# Reshaping a nanobody against an Acidobacteriota transcriptional regulator

The surface this nanobody covers is formed by helices, an exposed loop and a little of one strand, where nonpolar side chains mingle with charged ones. It belongs to a transcriptional regulator from Acidobacteriota, and the sequence may be just one domain of that protein.

Target: MAELKNPRLRALQSRDAIELLSDKWRIPILHVLSPAPLRSGELQKAMSEVSPKVLTQTLRRMERDGLISRMVYPVVPPKVEYRITSMGRSLLGPLRDLCLWAKAHGKERDQARRNFDRKQENRPAALSH

Starting nanobody: QVQLVESGGGLVQAGGSLRLSCAASGSTSKLAYYGWYRQAPGKQRDFLAVIIGRDKIIYADSVKGRFTISRDNAKNTAYLQMNSLKVEDTAVYYCAAPSEEFPWEIYWGQGTQVTVSS

Predicted complex (target, then binder):
Amino acid sequence: MAELKNPRLRALQSRDAIELLSDKWRIPILHVLSPAPLRSGELQKAMSEVSPKVLTQTLRRMERDGLISRMVYPVVPPKVEYRITSMGRSLLGPLRDLCLWAKAHGKERDQARRNFDRKQENRPAALSH
Amino acid sequence: QVQLVESGGGLVQAGGSLRLSCAASGSTSKLAYYGWYRQAPGKQRDFLAVIIGRDKIIYADSVKGRFTISRDNAKNTAYLQMNSLKVEDTAVYYCAAPSEEFPWEIYWGQGTQVTVSS
């Protein structure tokens, strides 16, 4: 209740949601993990455009945020498996809605950008005031 | 939209076999994958198997060697052959497939009950 009355706290809550999607590899990783849990090597092969170091760092951040889980099985050699969590899977609905919005307004956004750029080219110099 | 209908569930004695089917309709193209999951009473839905494209297959360790996933693209159908069934395999079995537009979005069937008696 108190947080909803404070506009600054409401803005910070929106920022937290945006930060969950800020890393460019999080959505591809969620996509790759959607059909099945994957072993570390399988995930790296599916994410071949990403260096092992960057992939590992991104997976750690996603695990820290609760979007995926890492299971280590005590066998020889050790088996490491990643899977999307129920919370991570629940993010896919809002993500789909955001993607649908972006697709639905793509042409409109492009036209707005073109209109703005044309107006800036024709705009008298602001310093000529 | 893709619709999935599971069939082939039922009552079977331990050690027996069942073949589940998942018929897909409402798609204009071949689905990227089919998956099978199950949910026992009071438990979370568990991954069992997925077939991606023509021949990439992943099994959960708990069913590897006993269950076989396959697909027939001409019939838009996936199958799960379940052999050497155990009482612990008792669950509702769900078929899963992706949205064509958003591959991370999963469509689920309504499920089919499999009951393994001792």

All structures and binding effects here are predictions rather than measurements, and they may be mistaken. Numbering runs sequentially along each chain, without an antibody scheme.

At the start, the nanobody's CDR1, CDR2 and framework meet the target's loop at Pro35, Ala36 and Pro37. CDR3 lies against the target's helices, around His31 and from Leu92 to Lys103. Every replacement is in the nanobody, and each variant is compared with the baseline, the best design so far.

## 1. What does I52F/R54N do?

Ile52 and Arg54, both in CDR2, have no steady contact with the target. The variant ranks higher and becomes the baseline. Phe52 now packs on the target's Pro35, while Asn54 makes no lasting contact. Aromatic rings sit well against proline, which may explain the gain, though removing the arginine could also contribute.

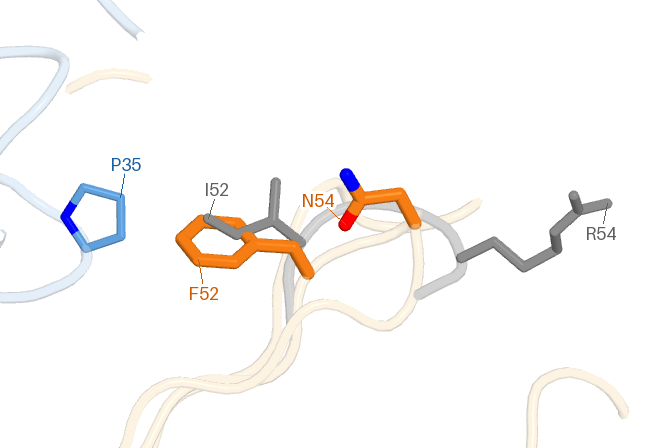
I52F/R54N beside the target's Pro35, with old side chains gray, new ones orange and target residues blue. Dashes in these pictures mark polar contacts in a single prediction; some don't hold up in repeat predictions, and the text doesn't count them.

## 2. How does F102R/W104Y fare?

In CDR3, Phe102 rests on the target's Arg96, Cys99 and Leu100. Trp104 covers the target's His31, Leu92, Leu95 and Cys99, and has a backbone hydrogen bond to Ser34. This pair ranks far lower, with no reliable pose. A smaller ring may cover the leucines poorly, and the new arginine may be repelled by the target's Arg96.

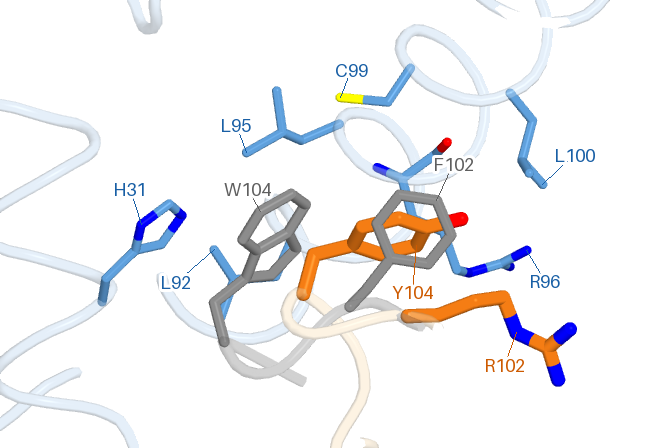
F102R/W104Y laid onto the earlier pose, with the target's His31, Leu92, Leu95, Arg96, Cys99 and Leu100.

## 3. What follows from F52V/F102Y?

Phe52 lies on the target's Pro35, and Phe102 on its Arg96, Cys99 and Leu100. Replacing both is expected to hurt greatly, and the predicted placement becomes uncertain. Valine may be too short to cover the proline, while tyrosine adds a hydroxyl that may fit badly. Either could be responsible.

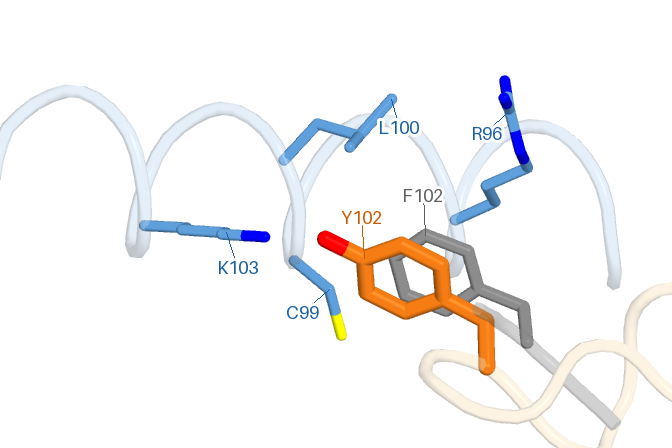
F102Y near the target's Arg96, Cys99, Leu100 and Lys103.

## 4. And K56N/F102Y?

Lys56 in CDR2 only grazes the target's Glu42, and Phe102 has the same three partners. The variant falls far below the baseline, without a dependable pose. Tyr102 recurs from the previous variant, which casts suspicion on its hydroxyl, but it is never tested alone.

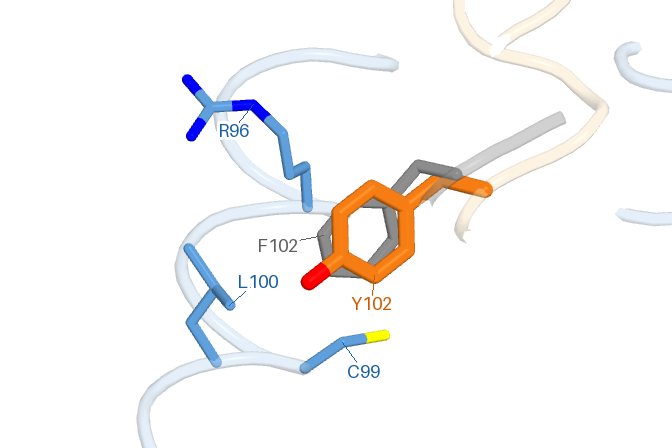
F102Y laid onto the earlier pose, by the target's Arg96, Cys99 and Leu100.

## 5. Where does K56H/I106D rank?

Lys56 brushes the target's Glu42, and Ile106 in CDR3 packs on the target's Arg89. The pair ranks much lower and yields no trustworthy complex. Aspartate might seem a natural partner for arginine, but it gives up isoleucine's nonpolar bulk, which could matter more. The histidine's share is unknown.

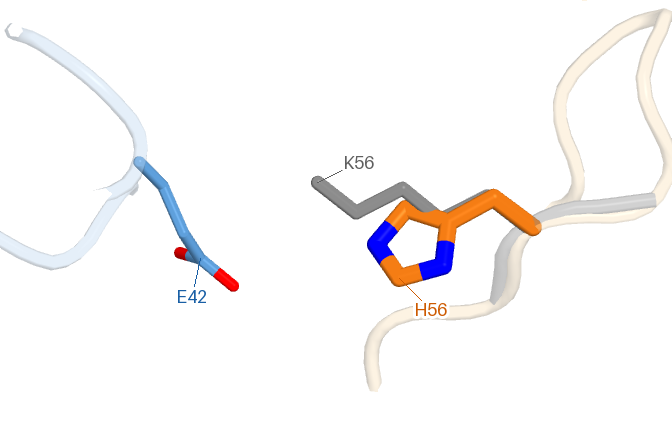
K56H laid onto the earlier pose, next to the target's Glu42.

## 6. What happens with F52L/I58R?

Phe52 covers the target's Pro35, while Ile58 in CDR2 lightly touches its Ala36, Pro37 and Leu38. A large drop in rank follows, and no pose is convincing. Leucine lacks the flat aromatic face, and arginine brings a long, charged chain to a nonpolar stretch near the target's Arg39. Both are plausible costs.

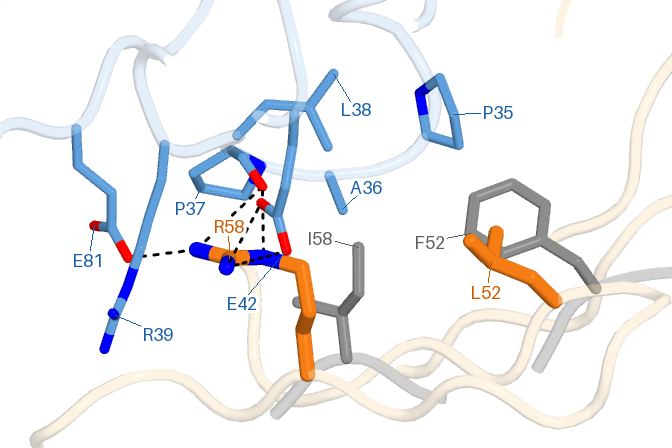
F52L/I58R with the target's loop from Pro35 to Arg39, plus Glu42 and Glu81.

## 7. What comes of I58L/E105Q?

Ile58 skims that same loop. Glu105 in CDR3 packs on the target's Leu92 and Arg96, forming a salt bridge with the arginine. Though conservative, these replacements are expected to hurt a great deal, and the pose is unresolved. Glutamine cannot form the salt bridge and leucine branches differently, but no contacts are available to establish a cause.

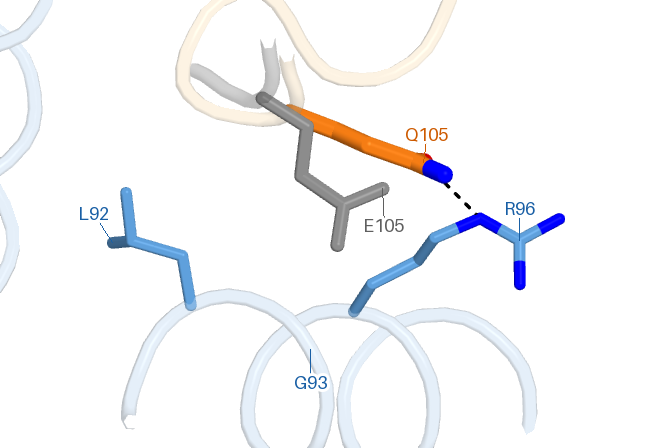
E105Q by the target's Leu92, Gly93 and Arg96.

## 8. How does Y33W/K56S compare?

Tyr33 in CDR1 packs on the target's Pro35, and Lys56 is at the fringe of its Glu42. This variant ranks higher and is the new baseline. Trp33 stays on Pro35, and Ser56 meets the target's Lys45.

The pose shifts. The nanobody's Phe47 and Val50 move onto Pro35, leaving the target's Pro37 and Ala36 respectively. Phe52 gains the target's Val32, and Trp104 loses its His31. The broader ring may enclose the proline better, and serine removes a positive charge near Lys45, so both replacements could contribute.

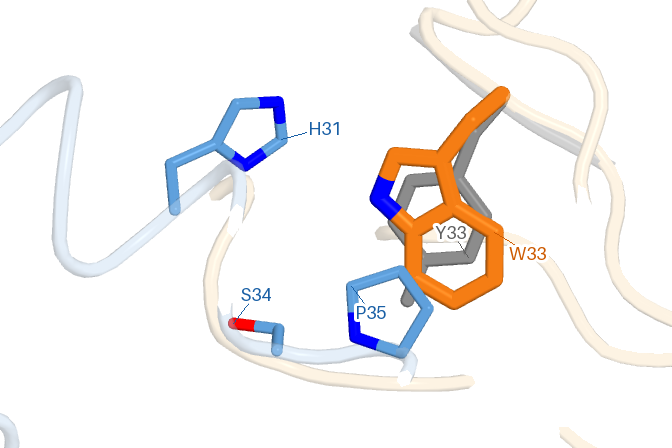
Y33W with the old binder laid onto the new pose, beside the target's His31, Ser34 and Pro35.

## 9. What is the effect of L31I/P98Q/W104Y?

Leu31 in CDR1 has no stable contact. Pro98 in CDR3 rests on the target's His31, and Trp104 now lies on its Leu92, Leu95 and Arg96. The trio ranks far lower.

Ile31 stays out of contact, Gln98 only brushes the target's His31 and Ser34, and Tyr104 packs on His31 instead of the leucines. Phe102 trades the target's Leu100 for Leu95, and salt bridges from the nanobody's Asp61 and Glu101 to the target's Lys79 and Lys103 disappear. Losing both proline's rigidity and the large ring probably unsettles CDR3.

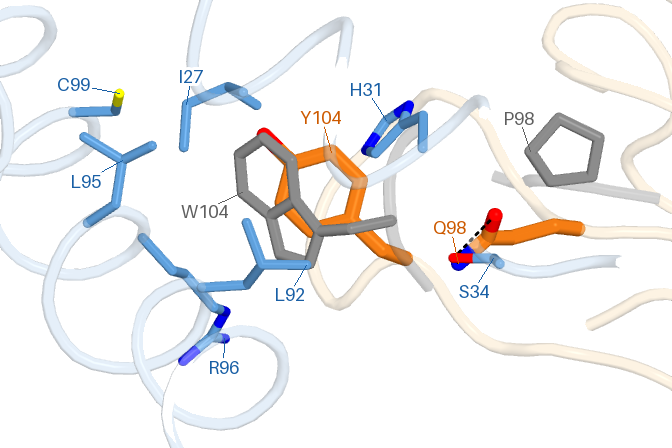
P98Q/W104Y among target residues including Ile27, His31, Ser34, Leu92 and Leu95.

## 10. What about F52L/E105G?

Phe52 now spans the target's Val32, Pro35 and Ala46, and Glu105 pairs with its Arg96. The change is expected to hurt badly, and the nanobody finds no settled placement. Leucine may fill the nonpolar patch less well, while glycine may make CDR3 too flexible.

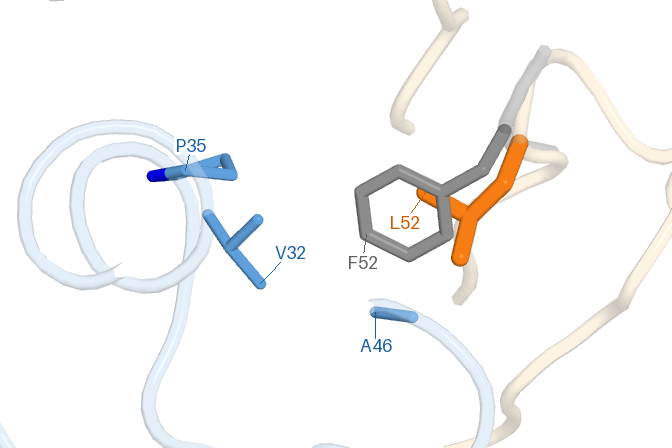
F52L against the target's Val32, Pro35 and Ala46.

## 11. Where does N54R/F102H/P103S land?

In this baseline, Asn54 hydrogen-bonds to the backbone of the target's Lys45 and Ala46. Phe102 lies on the target's Arg96, Cys99 and Leu100, and Pro103 meets its His31 through packing and a backbone hydrogen bond. The variant ranks much lower, with no credible pose. Restoring arginine may break the short hydrogen bonds and crowd Lys45 with like charge, although the CDR3 replacements could matter as much.

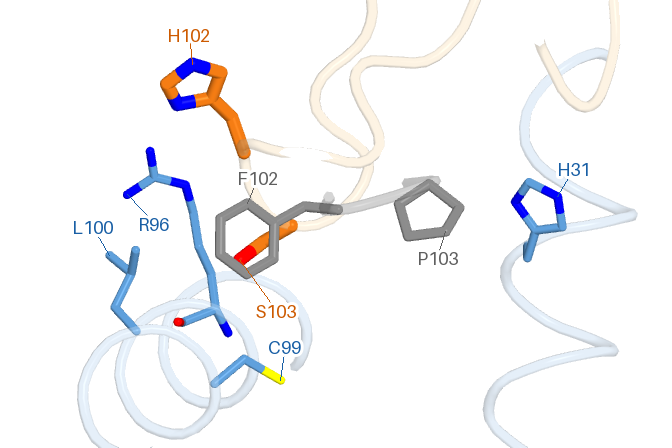
F102H/P103S laid onto the earlier pose, with the target's His31, Arg96, Cys99 and Leu100.

## 12. What does I58V/F102E/E105T bring?

Ile58 packs on the target's Leu38 and Glu42, Phe102 covers its Arg96, Cys99 and Leu100, and Glu105 holds the salt bridge to Arg96. The combination ranks higher, and all three replacements enter the baseline.

Val58 keeps both partners, while Glu102 and Thr105 only graze Arg96. Asn54 gains packing on the target's Ala46 and Trp104 reaches its Ile27, though Pro103 loses its hydrogen bond to His31. The new packing may offset the losses, but the contacts do not fully explain the gain. Evidently neither Phe102 nor the Glu105 salt bridge is indispensable.

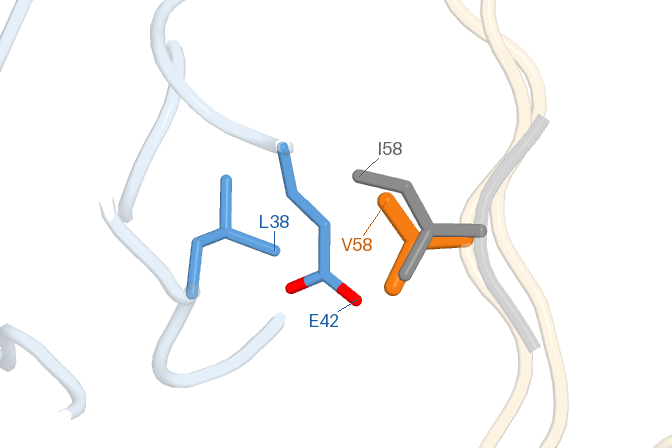
I58V beside the target's Leu38 and Glu42.

## 13. How does A32T/V58M/W104S turn out?

Ala32 in CDR1 touches the target's His31, Val58 its Leu38 and Glu42, and Trp104 its Ile27, Leu92 and Leu95. This variant drops far down the ranking.

The pose moves. Thr32 loses contact, Met58 lies on the target's Leu38 and Ala46, and Ser104 packs on its Arg89 and bonds to that residue's backbone. CDR3 gains backbone hydrogen bonds to the target's Arg96, but Asn54 loses its own to Lys45 and Ala46. Serine is probably too small and polar to anchor CDR3 as tryptophan does.

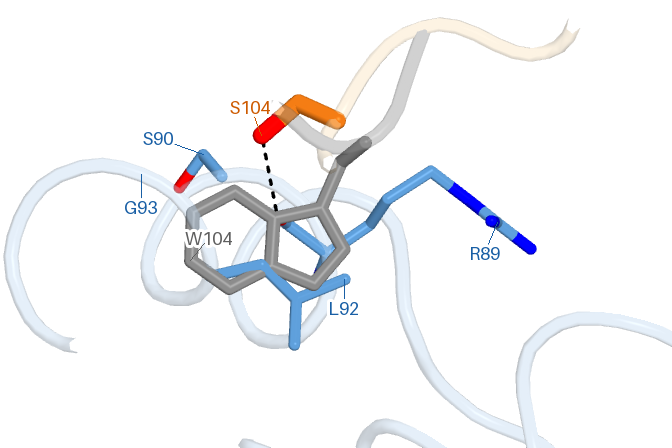
W104S with the old binder laid onto the new pose, near the target's Arg89, Ser90, Leu92 and Gly93.

## 14. What does F52W/W104H change?

Phe52 sits on the target's Val32, Pro35 and Ala46, and Trp104 on its Ile27, Leu92 and Leu95. Together the replacements are expected to hurt severely.

Trp52 keeps its partners and adds the target's Leu38, but His104 only skims the target's Arg89, Ser90 and Gly93. Ser56 loses the target's Lys45, and Asp61 its salt bridge to Lys79. The abandoned hydrophobic patch is the likelier cause, though the bulkier Trp52 may also displace its neighbors.

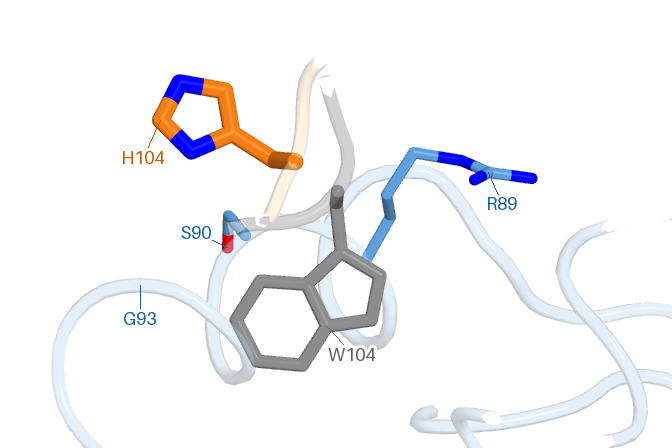
W104H with the old binder laid onto the new pose, by the target's Arg89, Ser90 and Gly93.

## 15. How does S56L/E101R do?

Ser56 packs on the target's Lys45, and Glu101 in CDR3 has only glancing contact with its Leu100 and Lys103. The result ranks lower.

Leu56 spreads over the target's Glu42, Lys45 and Ala46, while Arg101 makes no steady contact. Phe52 and Asn54 both lose Ala46, suggesting that leucine crowds them out. Reversing a charge near the target's Lys103 may add to the cost.

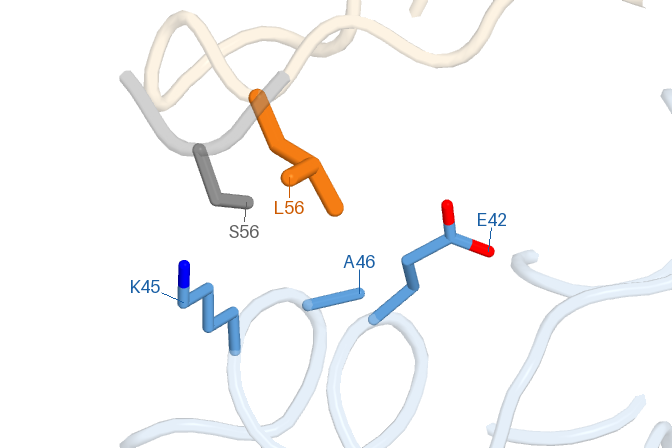
S56L against the target's Glu42, Lys45 and Ala46.

## 16. What results from V50T/F52K?

Both CDR2 residues touch the target's Pro35, and Phe52 also covers its Val32 and Ala46. The variant ranks far lower.

Thr50 loses contact and Lys52 hardly reaches Ala46. In a shifted pose, Trp33 leaves Pro35, and the framework's Tyr37 swaps its hydrogen bond to that proline's backbone for packing on the target's Pro35 and Ala36. Polar side chains seem to break up the nonpolar cluster around the proline.

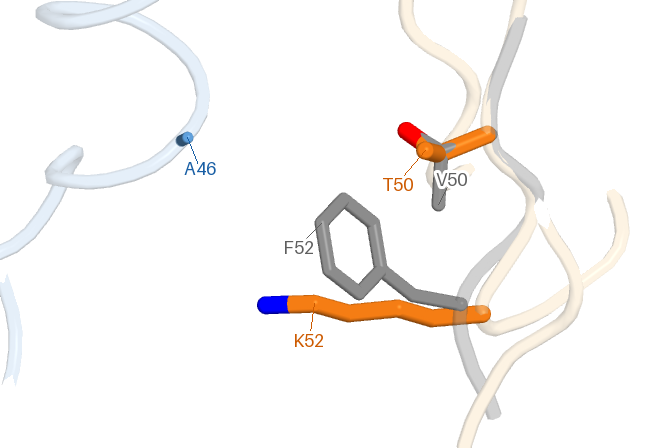
V50T/F52K with the old binder laid onto the new pose, near the target's Ala46.

## 17. What is predicted for A32Y/P103G?

Ala32 packs on the target's His31, and Pro103 just brushes its Arg96 and Cys99. The variant ranks about level, so the baseline stays.

Tyr32 hydrogen-bonds to the backbone of the target's Ala46, and Gly103 remains peripheral. Asn54 and Glu101 gain hydrogen bonds to the target's Ser48 and Lys103, but Trp104 loses its hold on Ile27 and Leu92. Polar gains and packing losses may roughly cancel.

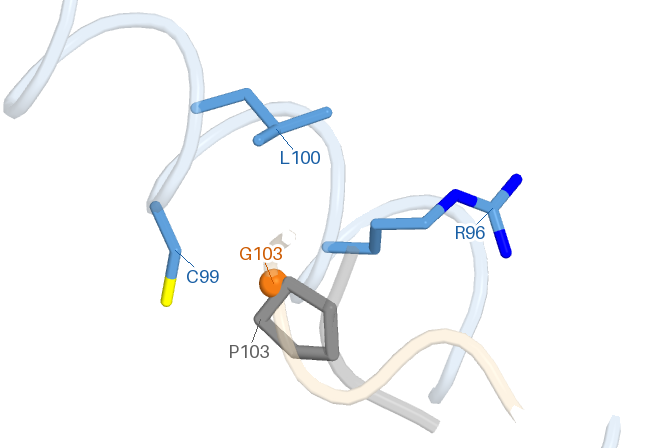
P103G near the target's Arg96, Cys99 and Leu100.

## What does this target want from a binder?

The best design is variant 12, carrying Y33W/I52F/R54N/K56S/I58V/F102E/E105T. It ranks far higher than the start, and its predicted interface is moderately confident.

Final nanobody: QVQLVESGGGLVQAGGSLRLSCAASGSTSKLAWYGWYRQAPGKQRDFLAVIFGNDSIVYADSVKGRFTISRDNAKNTAYLQMNSLKVEDTAVYYCAAPSEEEPWTIYWGQGTQVTVSS

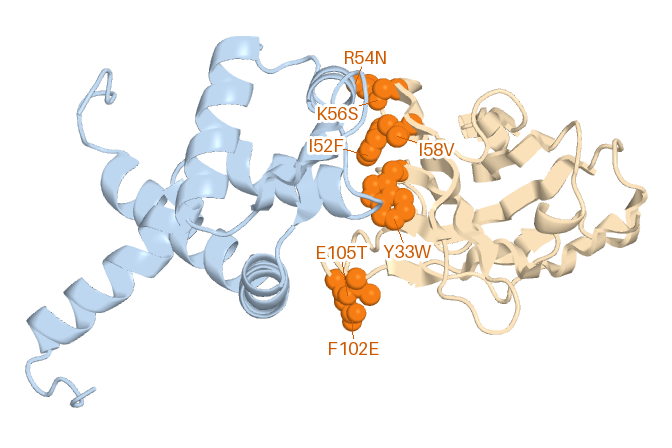
The final complex, with the target pale blue, the binder pale orange and side chains that differ from the start as orange spheres.

Replacements always come in groups here, so lessons about single positions are inferences.

The predictions favor two nonpolar anchors. In one, the nanobody's Trp33, Val50 and Phe52 surround the target's Pro35, supported by Tyr37's hydrogen bond to its backbone and Phe47 on the target's Ala36. In the other, Trp104 covers the target's Ile27, Leu92 and Leu95. Every variant that replaces Phe52 or Trp104 ranks far lower.

Around these anchors, the predictions favor compact side chains: Asn54 bonding to the backbone of the target's Lys45 and Ala46, Ser56 against Lys45, and Val58 on its Leu38 and Glu42. Ala32 and Pro98 rest on the target's His31, and the acidic Asp61 pairs with its Arg39 and Lys79. Positions 102 and 105 can work with little contact, though only the glutamate and threonine pairing improves the rank, alongside Val58.

The predictions argue against polar side chains at 50 and 52, smaller ones at 104, and bulk at 56 that crowds its neighbors. Added positive charge also looks unfavorable on this surface rich in lysine and arginine, since every variant introducing either ranks lower.